The target was esterase YbfF, with this sequence: MVRLTSPTGTFVPSNPAMGLAEPDRRSYQKAMLNILRHGAPTDKPTLMIAHGLYGSARNWGAIAKRLCDDRQVIAVDMRNHGDSPWTDSHSYSDMAADLAEVIAAEGGPVDLIGHSMGGKASMNLALQHPDLLRRLLVADIAPVQYSHSQIQFIHAMRGVDLNQVERRSDAEEQLARQGVEKALQSFFTQSLDLPNKRWRLNLDTLERDMPLVMGFPDLTKAGSPPVFEGPTLFLSGANSDYVLAEHRPIIKAMFSQSHFAKLPDSGHWLHAENPRAFVATARSFFDA

The starting minibinder had this sequence: MTPEKYLQSAIDEIKEEGLDKDLDEKKAKEALQKMKEDGMPEDKLFLEIWKGYFASHAEQDAGK

Predicted complex (target, then binder):
Amino acid sequence: MVRLTSPTGTFVPSNPAMGLAEPDRRSYQKAMLNILRHGAPTDKPTLMIAHGLYGSARNWGAIAKRLCDDRQVIAVDMRNHGDSPWTDSHSYSDMAADLAEVIAAEGGPVDLIGHSMGGKASMNLALQHPDLLRRLLVADIAPVQYSHSQIQFIHAMRGVDLNQVERRSDAEEQLARQGVEKALQSFFTQSLDLPNKRWRLNLDTLERDMPLVMGFPDLTKAGSPPVFEGPTLFLSGANSDYVLAEHRPIIKAMFSQSHFAKLPDSGHWLHAENPRAFVATARSFFDA
Amino acid sequence: MTPEKYLQSAIDEIKEEGLDKDLDEKKAKEALQKMKEDGMPEDKLFLEIWKGYFASHAEQDAGK
């Protein structure tokens, strides 16, 4: 939807009735992402972590705590997720701008882990602002269009009758009745705000912008696609089909120091499925 | 997940990328076994495997 300015030139929402019904005013702000900090600054660059779709900074707490013994680790809530602002956009260019803002405030450059959606945002950032990143780890995503949608999970979360939810297990049960797998039930309900009976996810913006989330923008300028020349690791679950052999030439054209690794016995959520191996891989890559 | 599976995964990726010209799989597996027999903690085994993998890629980056 196109926003309209008021006759006075001041910026106002295009749907005032929505604004009146919502107690959370973050939907109308462009503001800094929420950050969870672990450890303290050292001589190593700060390590930043950007979560995937429907995730949060808290999903990465165990990984961050394991990596913060000798460096500061920060995990962000991406826009429209967790305790970060709700906005009217979920494009990768805007997500990359959010990450750039955080890195500037941290005094960059940083090392960065991006998982899935956060991986695409991190790749967009690397291609547009290469000076902000030293080393990039992309967890289980390629910079390509994916054909299947994640929108059914928005429908499932909206299908939960929040008035009948007193505990997380109540919401999990309702998701189960809608055919949502058990692992995903636990994952989604981490975004449930029980006291306020709401999701910590801007489901409306995520639904509208899902086509952007499933794709990757063309960043070609003046006939020359940008290339990130910093060391980049594409780390996949061995049981995942997100990063295929056919994607490697596309990746290598965009990331000139790209490397590939697979974690055995792991799917798309490799950091949760094999956290010790994930941490060992990440530590070695960033300390190399 | 075991260090042996992790090592095999690293070997497979070196081969997939065509970087296996000087790869000695038998020697790599014997080195892992010796580190285990010497009592190296599992976390450190994963780290040593990755260092070997990255060294192969550093050789590629040097213009091989």

All structures and outcomes described here came from computational predictions scored at the interface, and none was measured.

The first trial mutated the binder's third helix with Y53→F, and the variant greatly underperformed the starting design in silico. The tyrosine had hydrogen-bonded to the backbone of target F260, whereas the variant could not be placed reliably on the target. Phenylalanine lacks only the hydroxyl, which suggested that this bond helped anchor the helix.

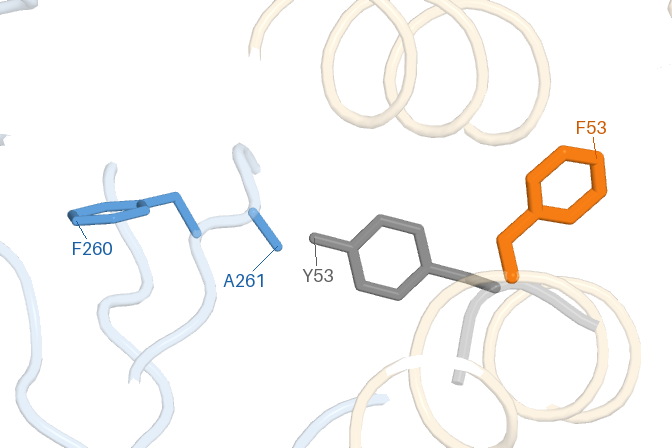
Y53→F is shown with the old side chain in gray, the new one in orange and target F260 and A261 in blue. Here and below, any dashes link polar atoms that lie close in one sampled model; some don't hold up in repeat predictions, and the text doesn't count them.

In trial 2, K5→E in the first helix was predicted to weaken binding sharply. The lysine had rested against target P264 and formed a salt bridge with D265. No dependable complex emerged with glutamate, probably because the charge reversal turned that attraction into repulsion.

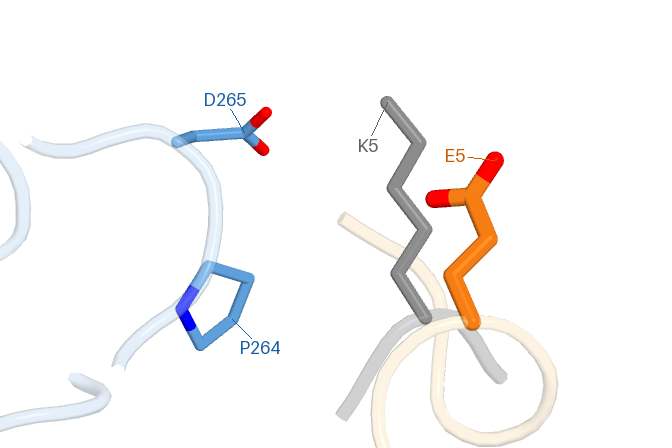
K5→E is shown beside target P264 and D265.

Trial 3 tested E13→F, also in the first helix, which was far inferior by the score. The glutamate had paired with target R248 while contacting F260 and A261, and without it the binding mode was uncertain. A phenyl ring offers nonpolar surface but presumably could not replace the charge pairing.

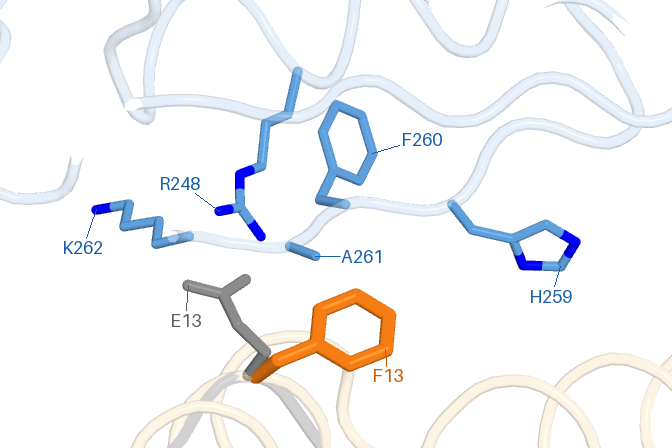
E13→F is overlaid on the earlier pose near target R248, F260 and A261.

Trial 4 combined S9→E with F54→Y and underperformed heavily in silico, yielding no reliable placement. Binder S9 had hydrogen-bonded to the backbone of target K262 and touched P264, while binder F54 had only grazed target H259. Glutamate may have been too long for the serine's site, but the two effects were not separated.

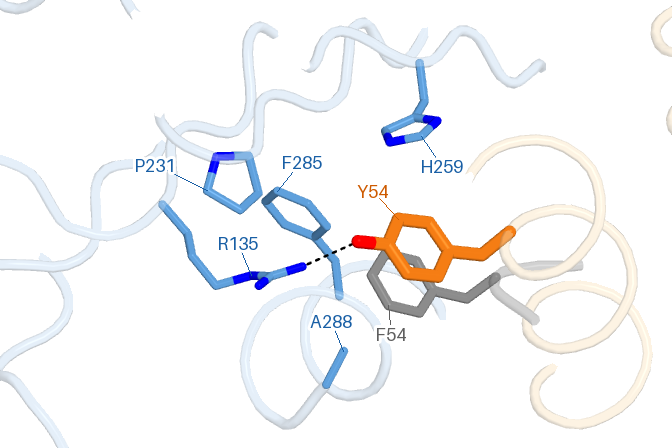
F54→Y is shown with target residues including H259, F285 and A288.

With D43→N in the third helix, trial 5 was far inferior by the score. The aspartate had formed a salt bridge with target R276, and the variant had no well-defined position. Asparagine is similar in size but neutral, pointing to the lost charge as the likely cause.

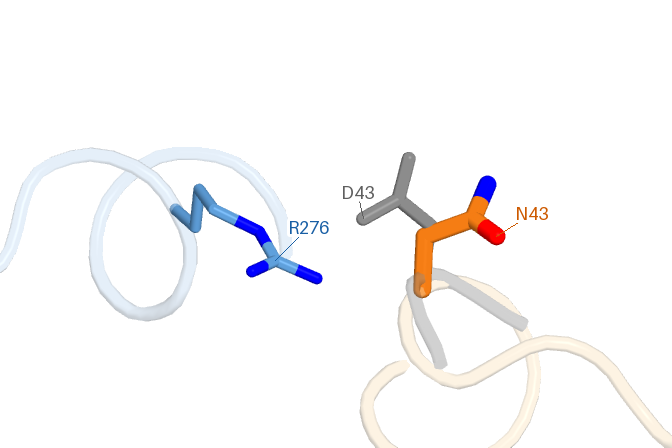
D43→N is shown next to target R276.

Trial 6, still on the starting design, introduced W50→M and was predicted to strengthen binding greatly. From the third helix, tryptophan had contacted target L233, A261, T281 and S284, of which methionine kept only T281. Elsewhere, binder F54 reached target L233 and binder M1 gained a backbone hydrogen bond to target D265, although M1 lost target A277 and binder E13 lost target A261. The slimmer, more flexible side chain may have let the binder settle more favorably. This variant became the parent, the design on which further mutations were made.

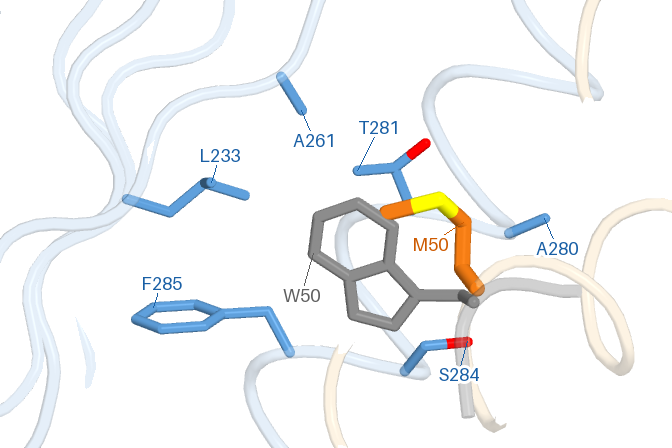
W50→M is shown among target L233, A261, T281 and S284.

In trial 7, E13→Y underperformed the parent by a wide margin in silico. Glutamate had supplied a salt bridge to target R248 and a contact with F260, while tyrosine gave no trustworthy arrangement. As with phenylalanine, the missing negative charge was a plausible explanation.

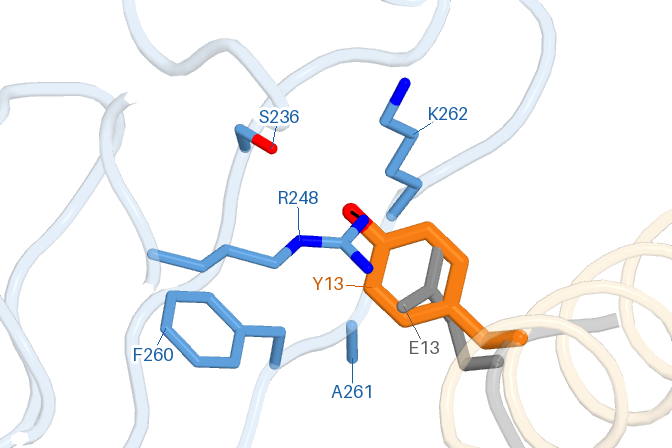
E13→Y is shown near target R248, F260 and A261.

Trial 8, D43→E, was level with the parent by the score and was not retained. Glutamate still lay against target R276 but no longer formed the salt bridge. Taken with the asparagine result, this suggested that negative charge near the arginine mattered more than an exact pairing geometry.

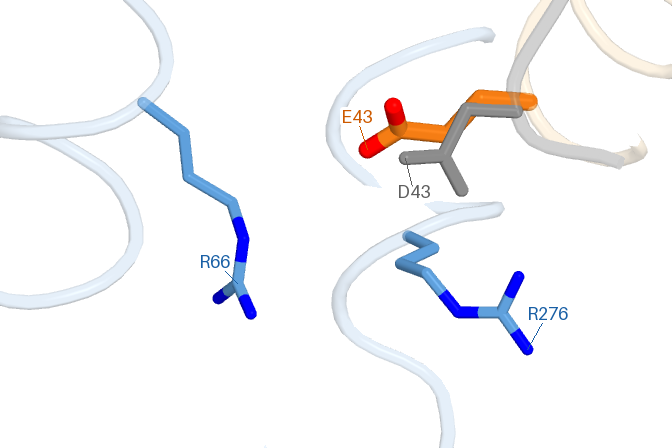
D43→E is shown with target R66 and R276.

Trial 9 placed H57→L in the third helix and outperformed the parent in silico. Both side chains leaned on target H259, and new contacts appeared between binder Y6 and target P264 and between binder L47 and target A280. Leucine may have offered the target's histidine ring a better nonpolar partner. The mutation joined W50→M in the parent.

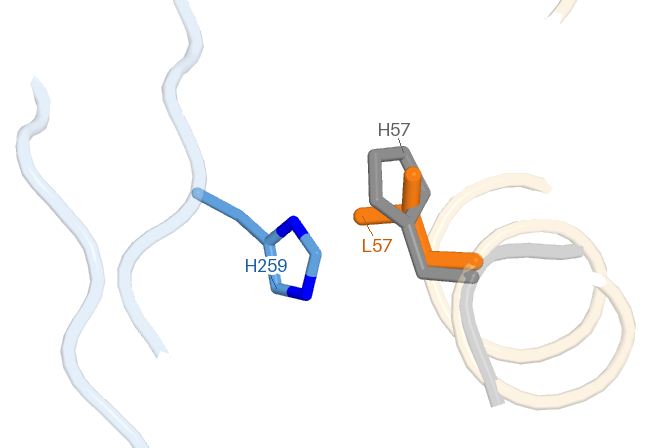
H57→L is shown against target H259.

The pair S9→V and L47→M in trial 10 was predicted to weaken binding. Valine touched target K262 and P264 but lacked the hydroxyl that had bonded to the K262 backbone. In the third helix, methionine kept leucine's contacts with target A280 and R283 but lost both the packing and the backbone hydrogen bond with S284. Binder M1 and E17 gained packing against target A277 and R248, respectively. The lost hydrogen bonds may have outweighed these gains, though neither mutation was tested alone.

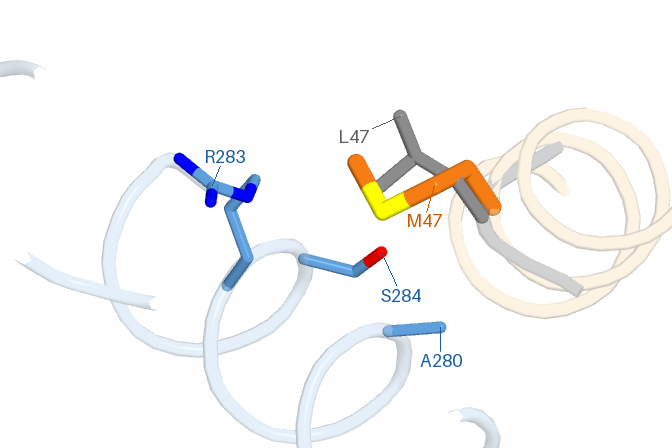
L47→M is shown beside target A280, R283 and S284.

Trial 11 joined E13→I to L47→W and was far inferior by the score. In the parent, E13 had paired with target R248, and L47 had lain along target A280, R283 and S284. The variant could not be positioned with confidence. Charge loss fitted the earlier results at position 13, although the bulk of tryptophan could also have contributed.

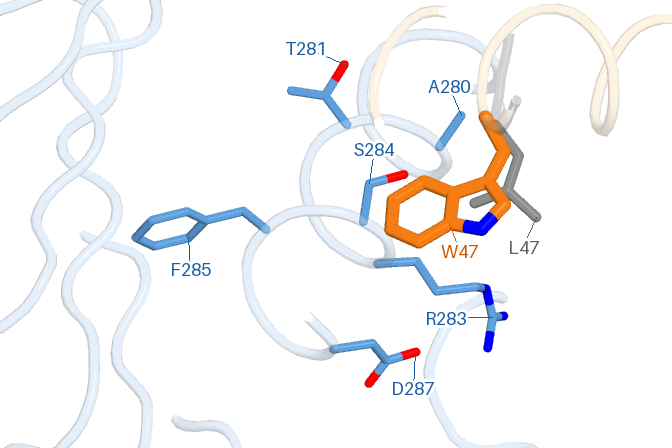
L47→W is overlaid on the earlier pose near target A280, R283 and S284.

In trial 12, L47→I with Y53→E severely underperformed in silico, again without a reliable complex. Glutamate could not donate the hydrogen bond that tyrosine had made to the backbone of target F260. Isoleucine, which branches closer to the backbone than leucine, might also have fitted poorly against target A280, R283 and S284.

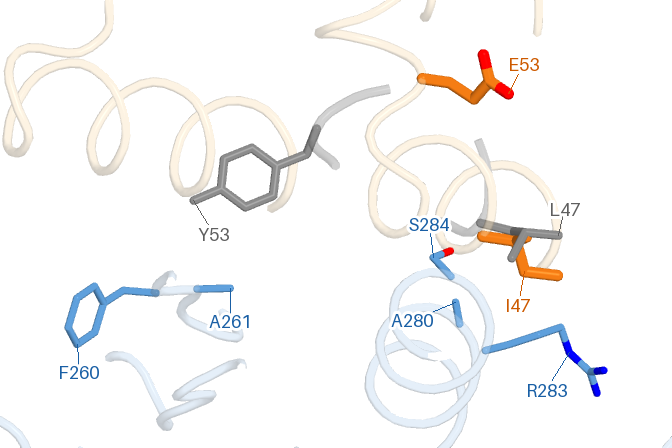
L47→I and Y53→E are overlaid on the earlier pose near target F260, A280, R283 and S284.

Trial 13 applied E13→Y to the parent that now carried L57, and binding was predicted to weaken greatly. This time the model placed the tyrosine against target R248 and F260, but the salt bridge and the A261 contact were gone. Simply touching the arginine appeared to be no substitute for complementing its charge.

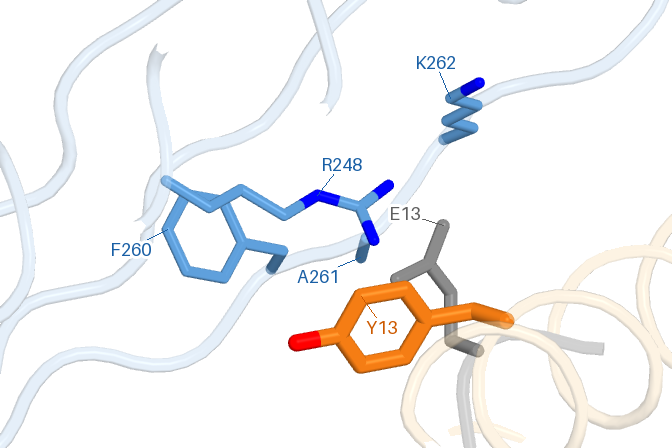
E13→Y is shown with target R248, F260, A261 and K262.

Trial 14 paired Y6→L in the first helix with F46→Y in the third and was superior by the score. Y6 had contacted target L263 and P264 and hydrogen-bonded to T281, whereas leucine only brushed K262, L263 and P264. Y46 kept phenylalanine's contact with target A277 and added R276. Binder M1 also reached target A277 and binder F54 reached target T281, while binder L47 lost its packing against target S284. A smaller residue at 6 may have eased the fit, or tyrosine may have suited the nearby arginine, but neither could be credited alone. Both were carried into the parent.

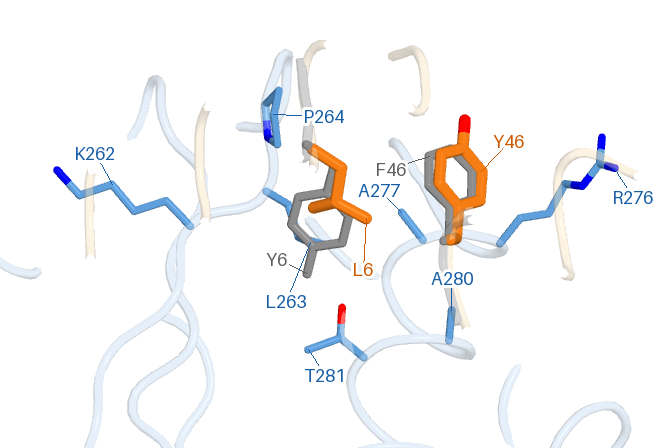
Y6→L and F46→Y are shown with target L263, P264, R276, A277 and T281.

In trial 15, M1→V and E16→A left predicted binding essentially unchanged and were not kept. At the binder's N-terminus, valine preserved the contacts with target P264 and N274 and the backbone hydrogen bond to D265, but lost L263 and A277. In the first helix, alanine gave up a salt bridge to target R248. That bridge may have been dispensable because binder E13 and E17 also engaged the arginine.

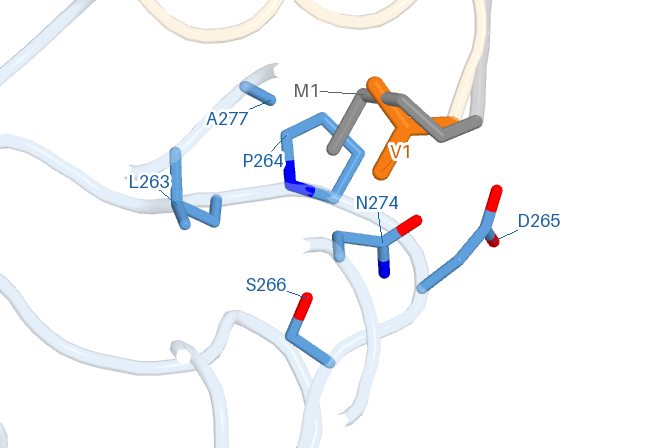
M1→V is shown near target L263, P264, D265, N274 and A277.

Trial 16 combined K5→E with the reversion M50→W and greatly underperformed in silico. E5 still touched target P264 but set a like charge beside D265 in place of the salt bridge. Tryptophan contacted target A261, A280, T281 and S284 and hydrogen-bonded to T281, a broader footprint than methionine's. Binder E17 traded its salt bridge with target R248 for contacts with H259, binder L47 lost its backbone bond to target S284, and binder F54 lost target T281. Both residues had been unfavorable in earlier single comparisons, so repulsion and crowding probably each played a part.

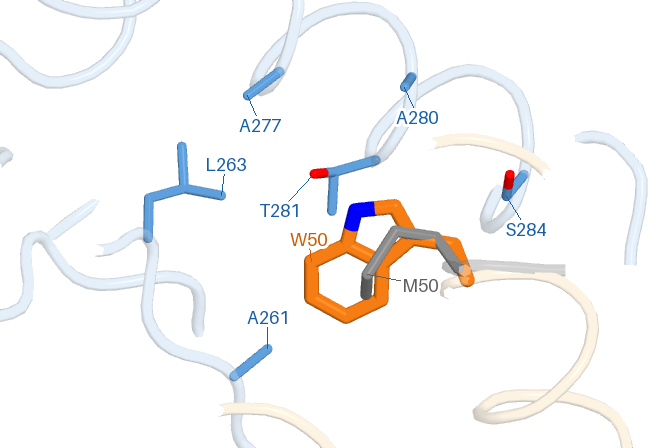
M50→W is shown among target A261, A280, T281 and S284.

Trial 17, E16→Y, roughly matched the parent by the score and was not adopted. Tyrosine replaced the salt bridge to target R248 with packing against the same residue, and binder E42 gained packing against target R276. This supported the inference that position 16 did not need a charge.

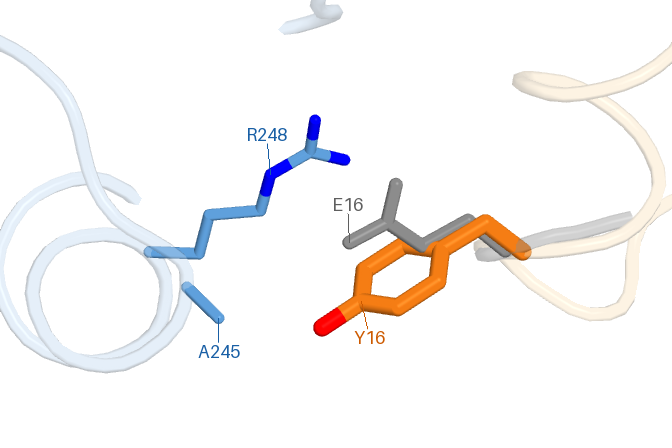
E16→Y is shown beside target A245 and R248.

The best design overall came from trial 14, carried Y6→L, F46→Y, W50→M and H57→L, and far outperformed the start in silico with a confidently predicted interface. Its sequence was: MTPEKLLQSAIDEIKEEGLDKDLDEKKAKEALQKMKEDGMPEDKLYLEIMKGYFASLAEQDAGK

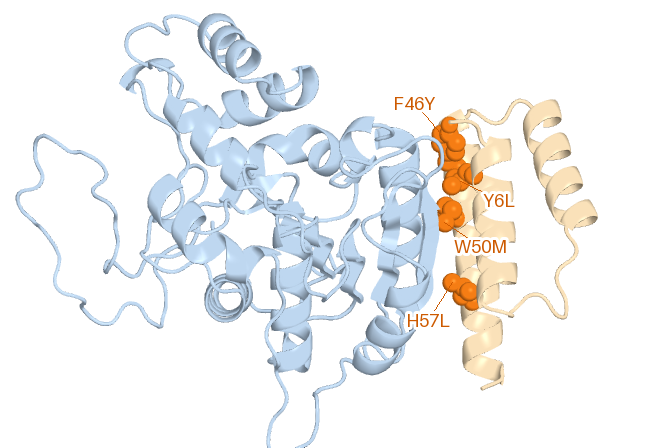
The final complex is shown with the target in pale blue, the binder in pale orange and the side chains that differ from the start as orange spheres.

The predictions favored a binder that complemented the target's charges, with lysine at 5 facing target D265, glutamate at 13 facing target R248, and either acidic residue at 43 near target R276. They also favored hydroxyl groups at binder S9 and Y53, bonded to the backbone of target K262 and F260. Along the third helix, they preferred moderately sized nonpolar residues: methionine at 50 against target T281, leucine at 57 against target H259 and, on evidence from paired mutations only, leucine at 47. Binder L6 and Y46 were favored as a pair, while positions 1 and 16 tolerated the changes tried. The predictions argued against reversing the charge at 5, neutralizing 13 or 43, removing the hydroxyl at 53, and placing tryptophan at 50 despite its broader contacts.